How does a binder hold on to a surface that mixes greasy side chains, exposed backbone and scattered charges? It has to cover the nonpolar patches while finding partners for the polar groups it takes away from water. That is the problem facing a nanobody aimed at the strands and loops of a DUF7352 domain-containing protein from Oceanospirillaceae. Every structure here is a model, and every gain, loss or tie is a computational estimate rather than a measurement.

Target sequence: MNAIHKYRLEVSDSTNTLQLKEGYRVVRFEYLVAEKGLFMWVEEPLRADVPTCEAAFRVAMTGKPVAMSYEYLDTALDPFGPEAYHLFRVETERQVQSGPEPKLVHHQAA

Starting nanobody: QVQLQESGGGLVQPGGSLRLSCAASGRTLSVYLMGWFRQAPGKGREFVASIKVIGDRTDYTDSVKGRFTISRDNAKNTMYLQMNNLKPEDTATYYCARLYLRPEDGELIFQMHWGQGTQVTVSS

In silico complex, binder last:
Amino acid sequence: MNAIHKYRLEVSDSTNTLQLKEGYRVVRFEYLVAEKGLFMWVEEPLRADVPTCEAAFRVAMTGKPVAMSYEYLDTALDPFGPEAYHLFRVETERQVQSGPEPKLVHHQAA
Amino acid sequence: QVQLQESGGGLVQPGGSLRLSCAASGRTLSVYLMGWFRQAPGKGREFVASIKVIGDRTDYTDSVKGRFTISRDNAKNTMYLQMNNLKPEDTATYYCARLYLRPEDGELIFQMHWGQGTQVTVSS
């Protein structure tokens, strides 16, 4: 059994690091007007015996380069401007694997 | 490079309809998002509608939901915006855009390519 959790992300030159259940799947990435921020929805196993792992994500604006090793996941648009934000999974040698794409459960629609 | 050509703008009465087209030509990298944006005089450029290639997902700004429809014809490499029940508030220059991913020297860079714009004027 899985649930979808919502995580706020920051736009920066650094990575967003989260503790997520192994087997997690990124479902969606959006700018939420009501919350004035960028959010990622992640499907995660609910079983207590599933361990967590450190997962790293980069949010880059259009025109900002990222490493070739990063995995593109999704793009969010600012509803009031031309800005676009791109979500990447930051891969490490020990965690180079693709996760499934989960569905949203806890997102805030505009 | 990629060239975007808008057409279909014009003067229309409130309640009227227009269909904007955006044809792309030239050699292209993979397209991740196609969209329409608009800019009214004295205001910033704002999002109107988009299509994401992954999942073929459409999105619209709230003020146009139910009135505007974005679509594409891959065989013609063309994107459309069907605008129905137009209002004076829809008056703007409309720009098409395409989001490309460009690999360059060991890095990935997203770029947004813009058309020149087409004027839509809704006047009673």

Residues are numbered sequentially along each chain, not by an antibody scheme. Substitutions are always in the nanobody, and each candidate is built on the best design so far, the baseline.

The first candidate, Ser50Asn + Leu99Pro + Leu108Asp, is predicted to bind far worse. In CDR3, Leu99 rests against the target's Thr75 and His86, but proline meets the target's Tyr72 instead, and the pose shifts. Asp108 keeps leucine's contacts with the target's Val66 and Met68, though it brings a charge to nonpolar neighbors. Position 50, in CDR2, only grazes the target's Leu77 either way. Both leucine replacements are plausible culprits.

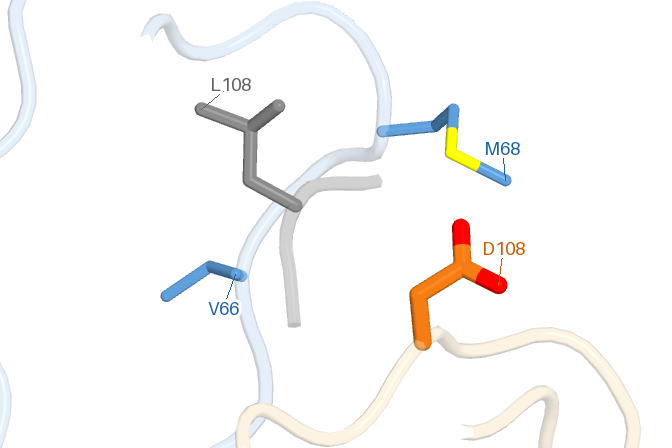
Leu108Asp by the target's Val66 and Met68, with the old binder laid onto the new pose; old side chains are gray, new ones orange and target residues blue. Dashes in these pictures mark polar contacts in a single prediction; only those that persist from model to model count as bonds in the text.

Here's the deal with Ile109Thr: it is predicted to bind better, and it becomes the baseline. Isoleucine at this CDR3 position lies against the target's Gly63 and Pro65, while threonine keeps only Gly63. A smaller, more polar side chain may suit the exposed backbone of this target loop, but the contacts alone don't explain the gain.

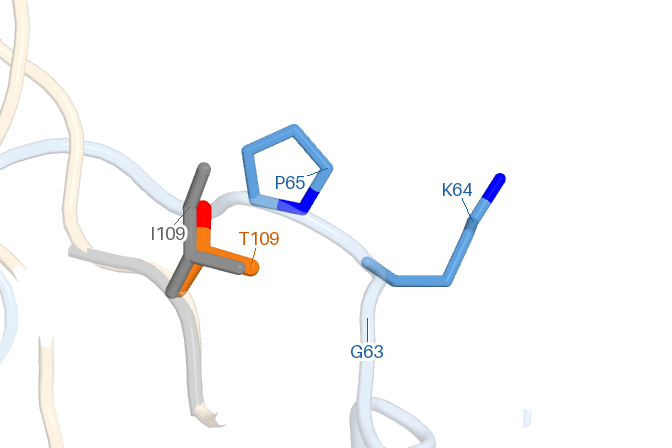
Ile109Thr beside the target's Gly63, Lys64 and Pro65.

With Leu33Trp + Lys52Leu + Leu99Tyr, the complex is expected to form far less readily, and no reliable pose emerges. In the baseline, CDR2's Lys52 forms a salt bridge with the target's Asp74 and a hydrogen bond to the backbone of its Thr75. Leucine can do neither. Large aromatic rings may also crowd the places where CDR1's Leu33 meets the target's Leu77 and where Leu99 sits.

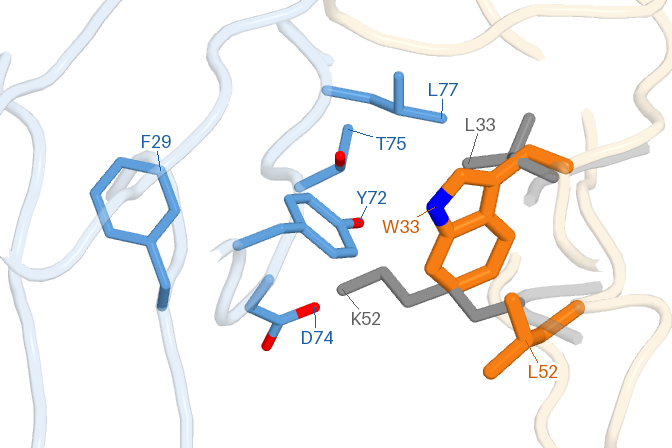
Leu33Trp and Lys52Leu laid onto the earlier pose, near the target's Asp74, Thr75 and Leu77.

The Leu33Met + Lys52Glu + Arg57His variant is predicted to bind far worse, and it cannot be placed with confidence. In the current baseline, CDR2's Arg57 joins Lys52 in pairing with the target's Asp74. Glutamate would face that acid with a like charge, and histidine is mostly neutral. Electrostatics is a likelier explanation than the mild change beside the target's Leu77, though these effects aren't separated.

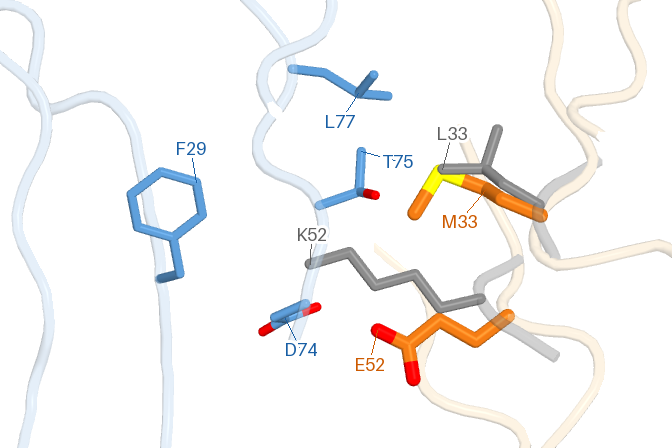
Lys52Glu and Leu33Met laid onto the earlier pose, near the target's Asp74, Thr75 and Leu77.

For Glu107Pro, the prediction is much weaker binding. Proline still touches the target's Pro65, as glutamate does, and the binder's Leu33 gains contact with the target's Thr75. Along CDR3, however, Gly106 loses its backbone hydrogen bond to the target's Met68, and Pro103 loses contact with that same residue. Proline's ring restricts the backbone, which probably bends this stretch away from its partner.

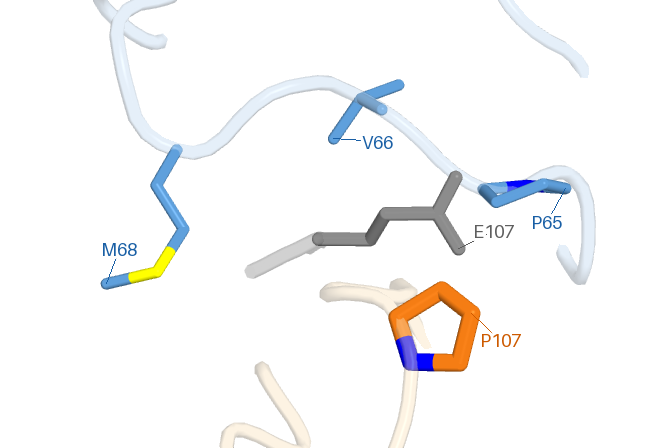
Glu107Pro with the target's Pro65, Val66 and Met68.

Upon Leu99Arg + Gly106Arg + Phe110Tyr, the modelled complex forms far less readily and has no trustworthy pose. In the baseline, Phe110 nestles against the target's Tyr72, His86 and Phe88 while bonding backbone to backbone with its Gly63. Tyrosine's hydroxyl may not fit there, and arginine puts a long, charged chain in place of Leu99's nonpolar contact. Gly106 binds through its backbone, so the effect of arginine there is harder to judge.

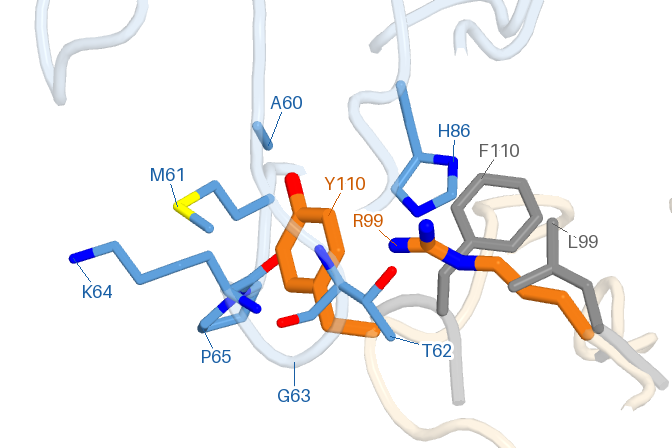
Phe110Tyr and Leu99Arg laid onto the earlier pose, with the target's Ala60 through Pro65 and His86.

The Ser50Tyr + Arg57Tyr variant is predicted to bind about as well, so the baseline stays. Tyr50 makes real contact with the target's Leu77, which serine only brushes. Tyr57 trades the salt bridge to the target's Asp74 for a hydrogen bond to its Arg28. Gains and losses may cancel, but Arg57's bridge appears dispensable in this setting, with Lys52 still present.

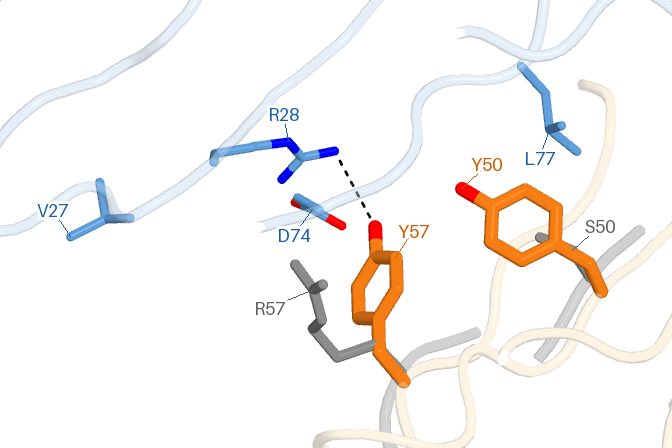
Arg57Tyr and Ser50Tyr near the target's Arg28, Asp74 and Leu77.

Here's how Pro103Gly + Gly106Leu + Leu108Phe fares: its predicted binding is weaker. Gly103 nearly loses touch with the target's Met68, while Leu106 and Phe108 keep the existing backbone bonds to the target's Met68 and Val66. The phenylalanine finds no new partners. Lost packing and added flexibility at 103 may outweigh the contacts gained elsewhere, including one between the binder's Glu107 and the target's Val66.

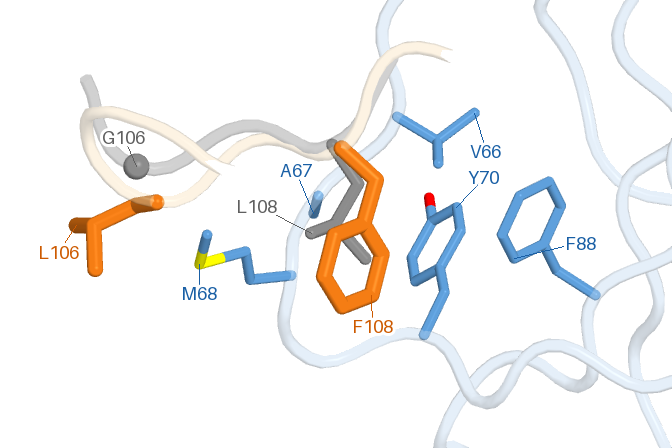
Leu108Phe and Gly106Leu near the target's Val66, Met68, Tyr70 and Phe88.

With Tyr32Phe + Arg57Asn + Leu99Ile, the complex is predicted to form far less readily, and no convincing pose is found. CDR1's Tyr32, which leans on the target's Tyr72, loses its hydroxyl, and asparagine cannot supply Arg57's charge. Isoleucine branches closer to the backbone than leucine and may fit poorly against the target's Thr75 and His86. Every candidate so far that replaces Leu99 does badly, but always with other substitutions alongside.

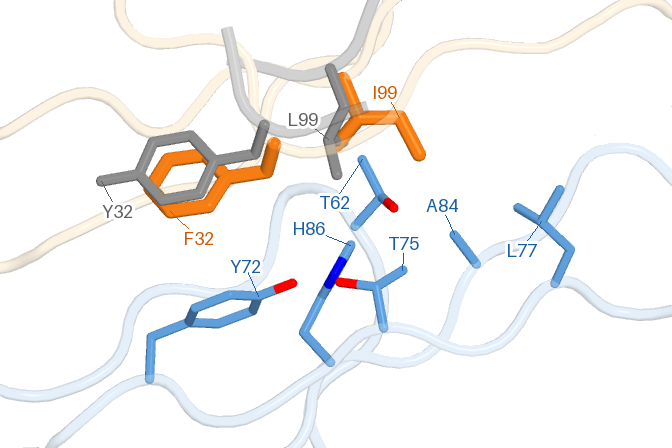
Leu99Ile and Tyr32Phe with target residues including Tyr72, Thr75 and His86.

The Leu108Met + Gln111Tyr + Met112Phe variant is predicted to bind better, and all three CDR3 substitutions enter the baseline. Met108 keeps the backbone bond to the target's Val66 and extends its packing from Met68 alone to Val66, Tyr70 and Phe88 as well. A flexible, unbranched chain seems well suited to this hydrophobic patch. Phe112 settles against the target's Ala84, which methionine only skims, while position 111 remains at the fringe of the target's Thr62.

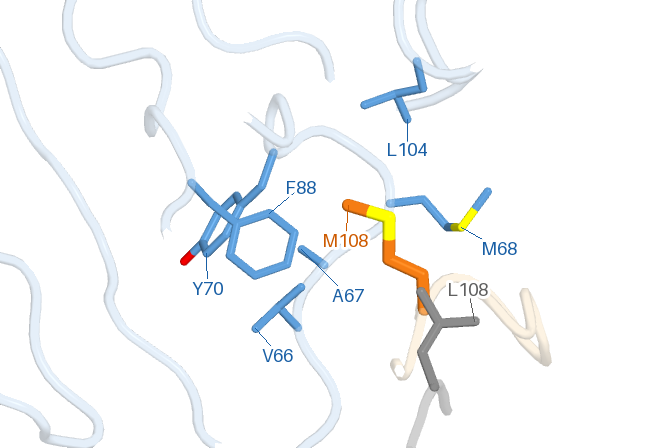
Leu108Met among the target's Val66, Met68, Tyr70 and Phe88.

For Pro103Tyr + Gly106Ile, the computed verdict is stronger binding, and both are carried forward. Tyr103 lies against the target's Met68, as proline does, and Ile106 keeps glycine's backbone bond to it. Larger side chains might cover that methionine better or steady the loop, but the partners are unchanged and don't reveal the reason.

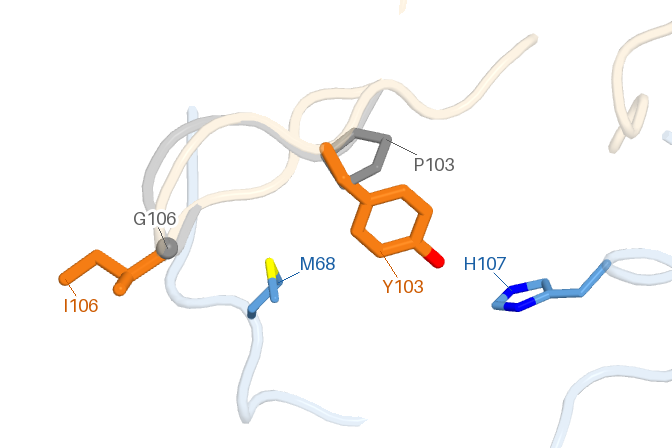
Gly106Ile and Pro103Tyr near the target's Met68 and His107.

Upon Ile106Gly + Glu107Leu, the complex is expected to form about as readily, and the baseline stands. Position 106 bonds to the backbone of the target's Met68 with or without a side chain. Leu107 keeps glutamate's contact with the target's Pro65 but drops Val66. Unless the changes offset each other, neither Ile106's bulk nor Glu107's charge matters much.

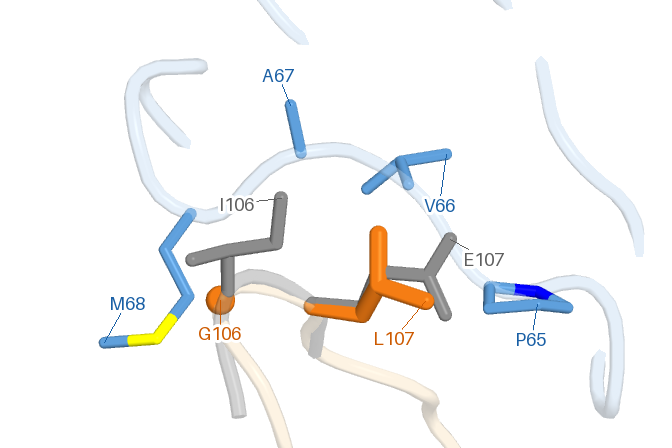
Glu107Leu and Ile106Gly along the target's Pro65 through Met68.

The Tyr103Pro + Met108Leu + Phe112Met variant is predicted to bind far worse. These are all returns to starting residues. Pro103 still touches the target's Met68, but Leu108 gives up side-chain contact with its Val66, Tyr70 and Phe88, and Met112 hardly reaches its Ala84. The binder's Glu107 also loses the target's Val66, and Thr109 loses a contact with the target's Pro65 that it has picked up in this baseline. The whole loop seems less snugly seated.

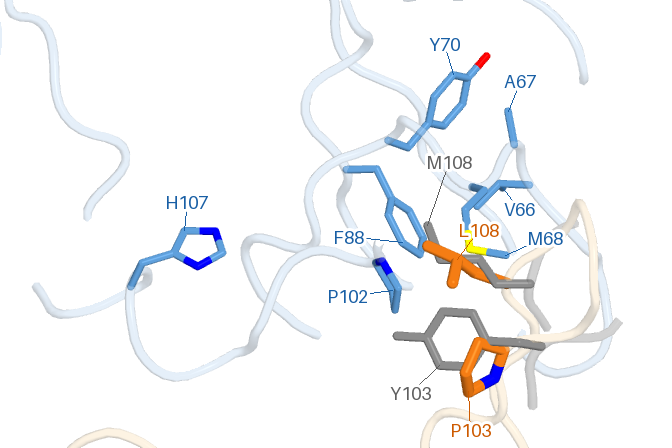
Met108Leu and Tyr103Pro near the target's Val66, Met68, Tyr70 and Phe88.

Here's the deal with Tyr111Phe: predicted binding is about the same, so tyrosine stays. Either ring merely brushes the target's Thr62, which suggests that the hydroxyl does little at this interface.

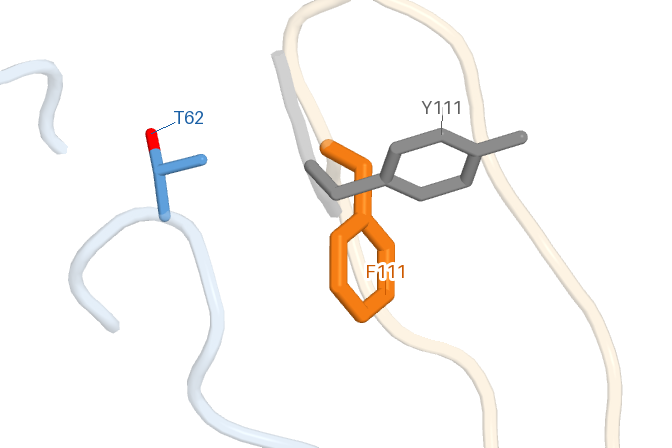
Tyr111Phe beside the target's Thr62.

With Thr28Glu, the modelled complex forms about as readily, leaving the baseline unchanged. This CDR1 position swaps a glancing contact with the target's Ala109 for one with its His107. Out at the rim, a new charge can probably stay in water at little cost.

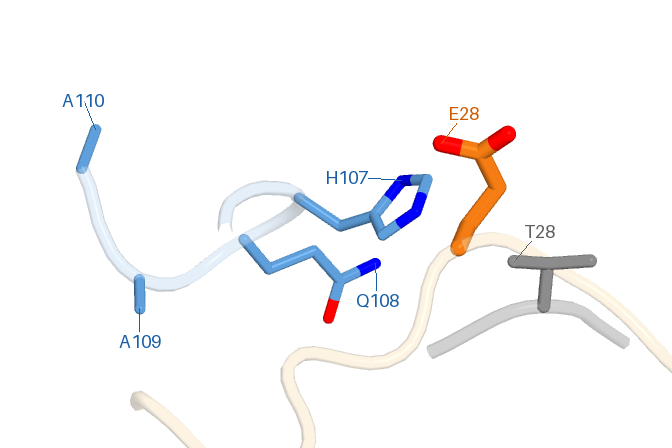
Thr28Glu near the target's His107 through Ala110.

The Phe110Asn variant is predicted to bind far worse, with no dependable pose. Asparagine could in principle keep the backbone bond to the target's Gly63, but its small polar amide cannot replace a ring against the target's Tyr72, His86 and Phe88. Because this substitution comes alone, it is direct evidence that the modelled interface relies on Phe110.

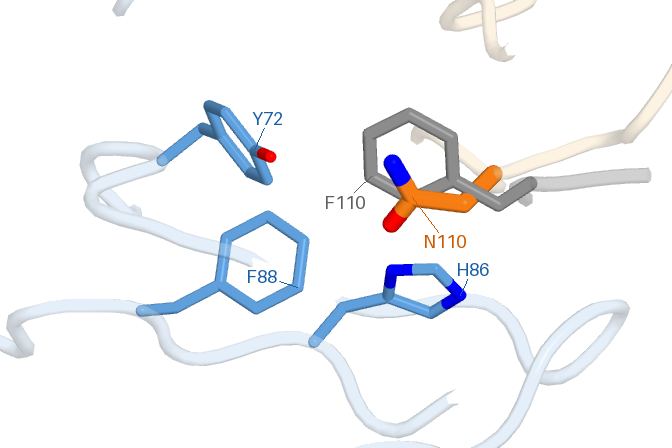
Phe110Asn with the target's Tyr72, His86 and Phe88.

For Thr28Ile + Met108Leu, the estimate is much weaker binding. Ile28 has no stable contact with the target, where threonine has only a faint one. Leu108 keeps its backbone bond and its contact with the target's Met68, but again loses packing against Val66, Tyr70 and Phe88, and the binder's Thr109 slips off the target's Pro65. Since position 28 is peripheral and tolerates glutamate, losing Met108 is the likelier cause.

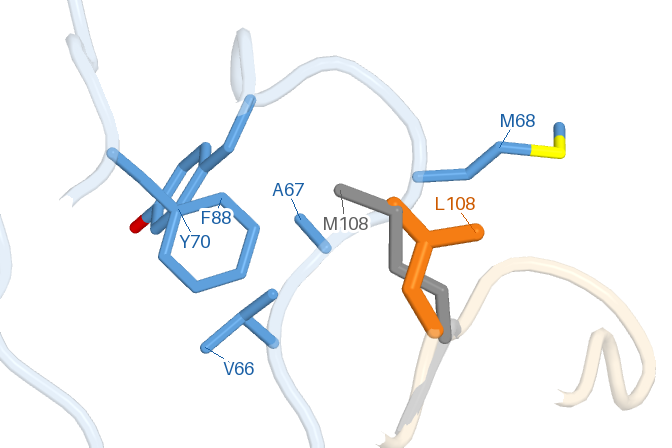
Met108Leu among the target's Val66, Met68, Tyr70 and Phe88.

The best design overall carries Pro103Tyr + Gly106Ile + Leu108Met + Ile109Thr + Gln111Tyr + Met112Phe, all in CDR3. It is predicted to bind far better than the starting nanobody, with a confidently modelled interface.

Final nanobody: QVQLQESGGGLVQPGGSLRLSCAASGRTLSVYLMGWFRQAPGKGREFVASIKVIGDRTDYTDSVKGRFTISRDNAKNTMYLQMNNLKPEDTATYYCARLYLRYEDIEMTFYFHWGQGTQVTVSS

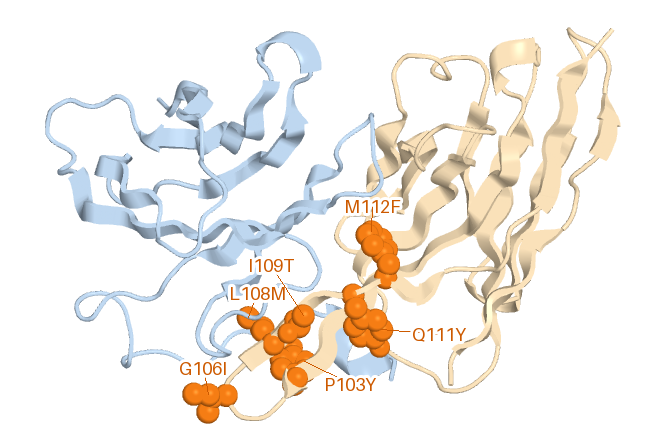
The final complex, with the target in pale blue, the binder in pale orange and side chains that differ from the start as orange spheres.

So what does this target want? The predictions favor a CDR3 whose backbone, at 106, 108 and 110, pairs with the target's Met68, Val66 and Gly63. From that footing, Phe110 sets an aromatic ring against the target's Tyr72, His86 and Phe88, and a flexible, nonpolar Met108 reaches its Tyr70 and Phe88. Threonine is favored over isoleucine at 109. Tyr103 on the target's Met68 and Phe112 on its Ala84 belong to favored combinations, though neither is tested alone.

The predictions also favor keeping a positive Lys52 opposite the target's Asp74 and a leucine at 99 against its Thr75 and His86, with the same caveat. The binder's Tyr32, Leu33, Phe37, Phe47 and Trp114 complete the nonpolar cover over the target's Tyr72, Leu77, Pro79 and Pro82. Positions 28, 50, 57, 106 and 111 appear to leave some room for variation. The clearest things to avoid are proline at 107 and a small polar residue at 110, while removing Lys52's charge, replacing Leu99, or putting leucine or an acid at 108 all accompany large predicted losses.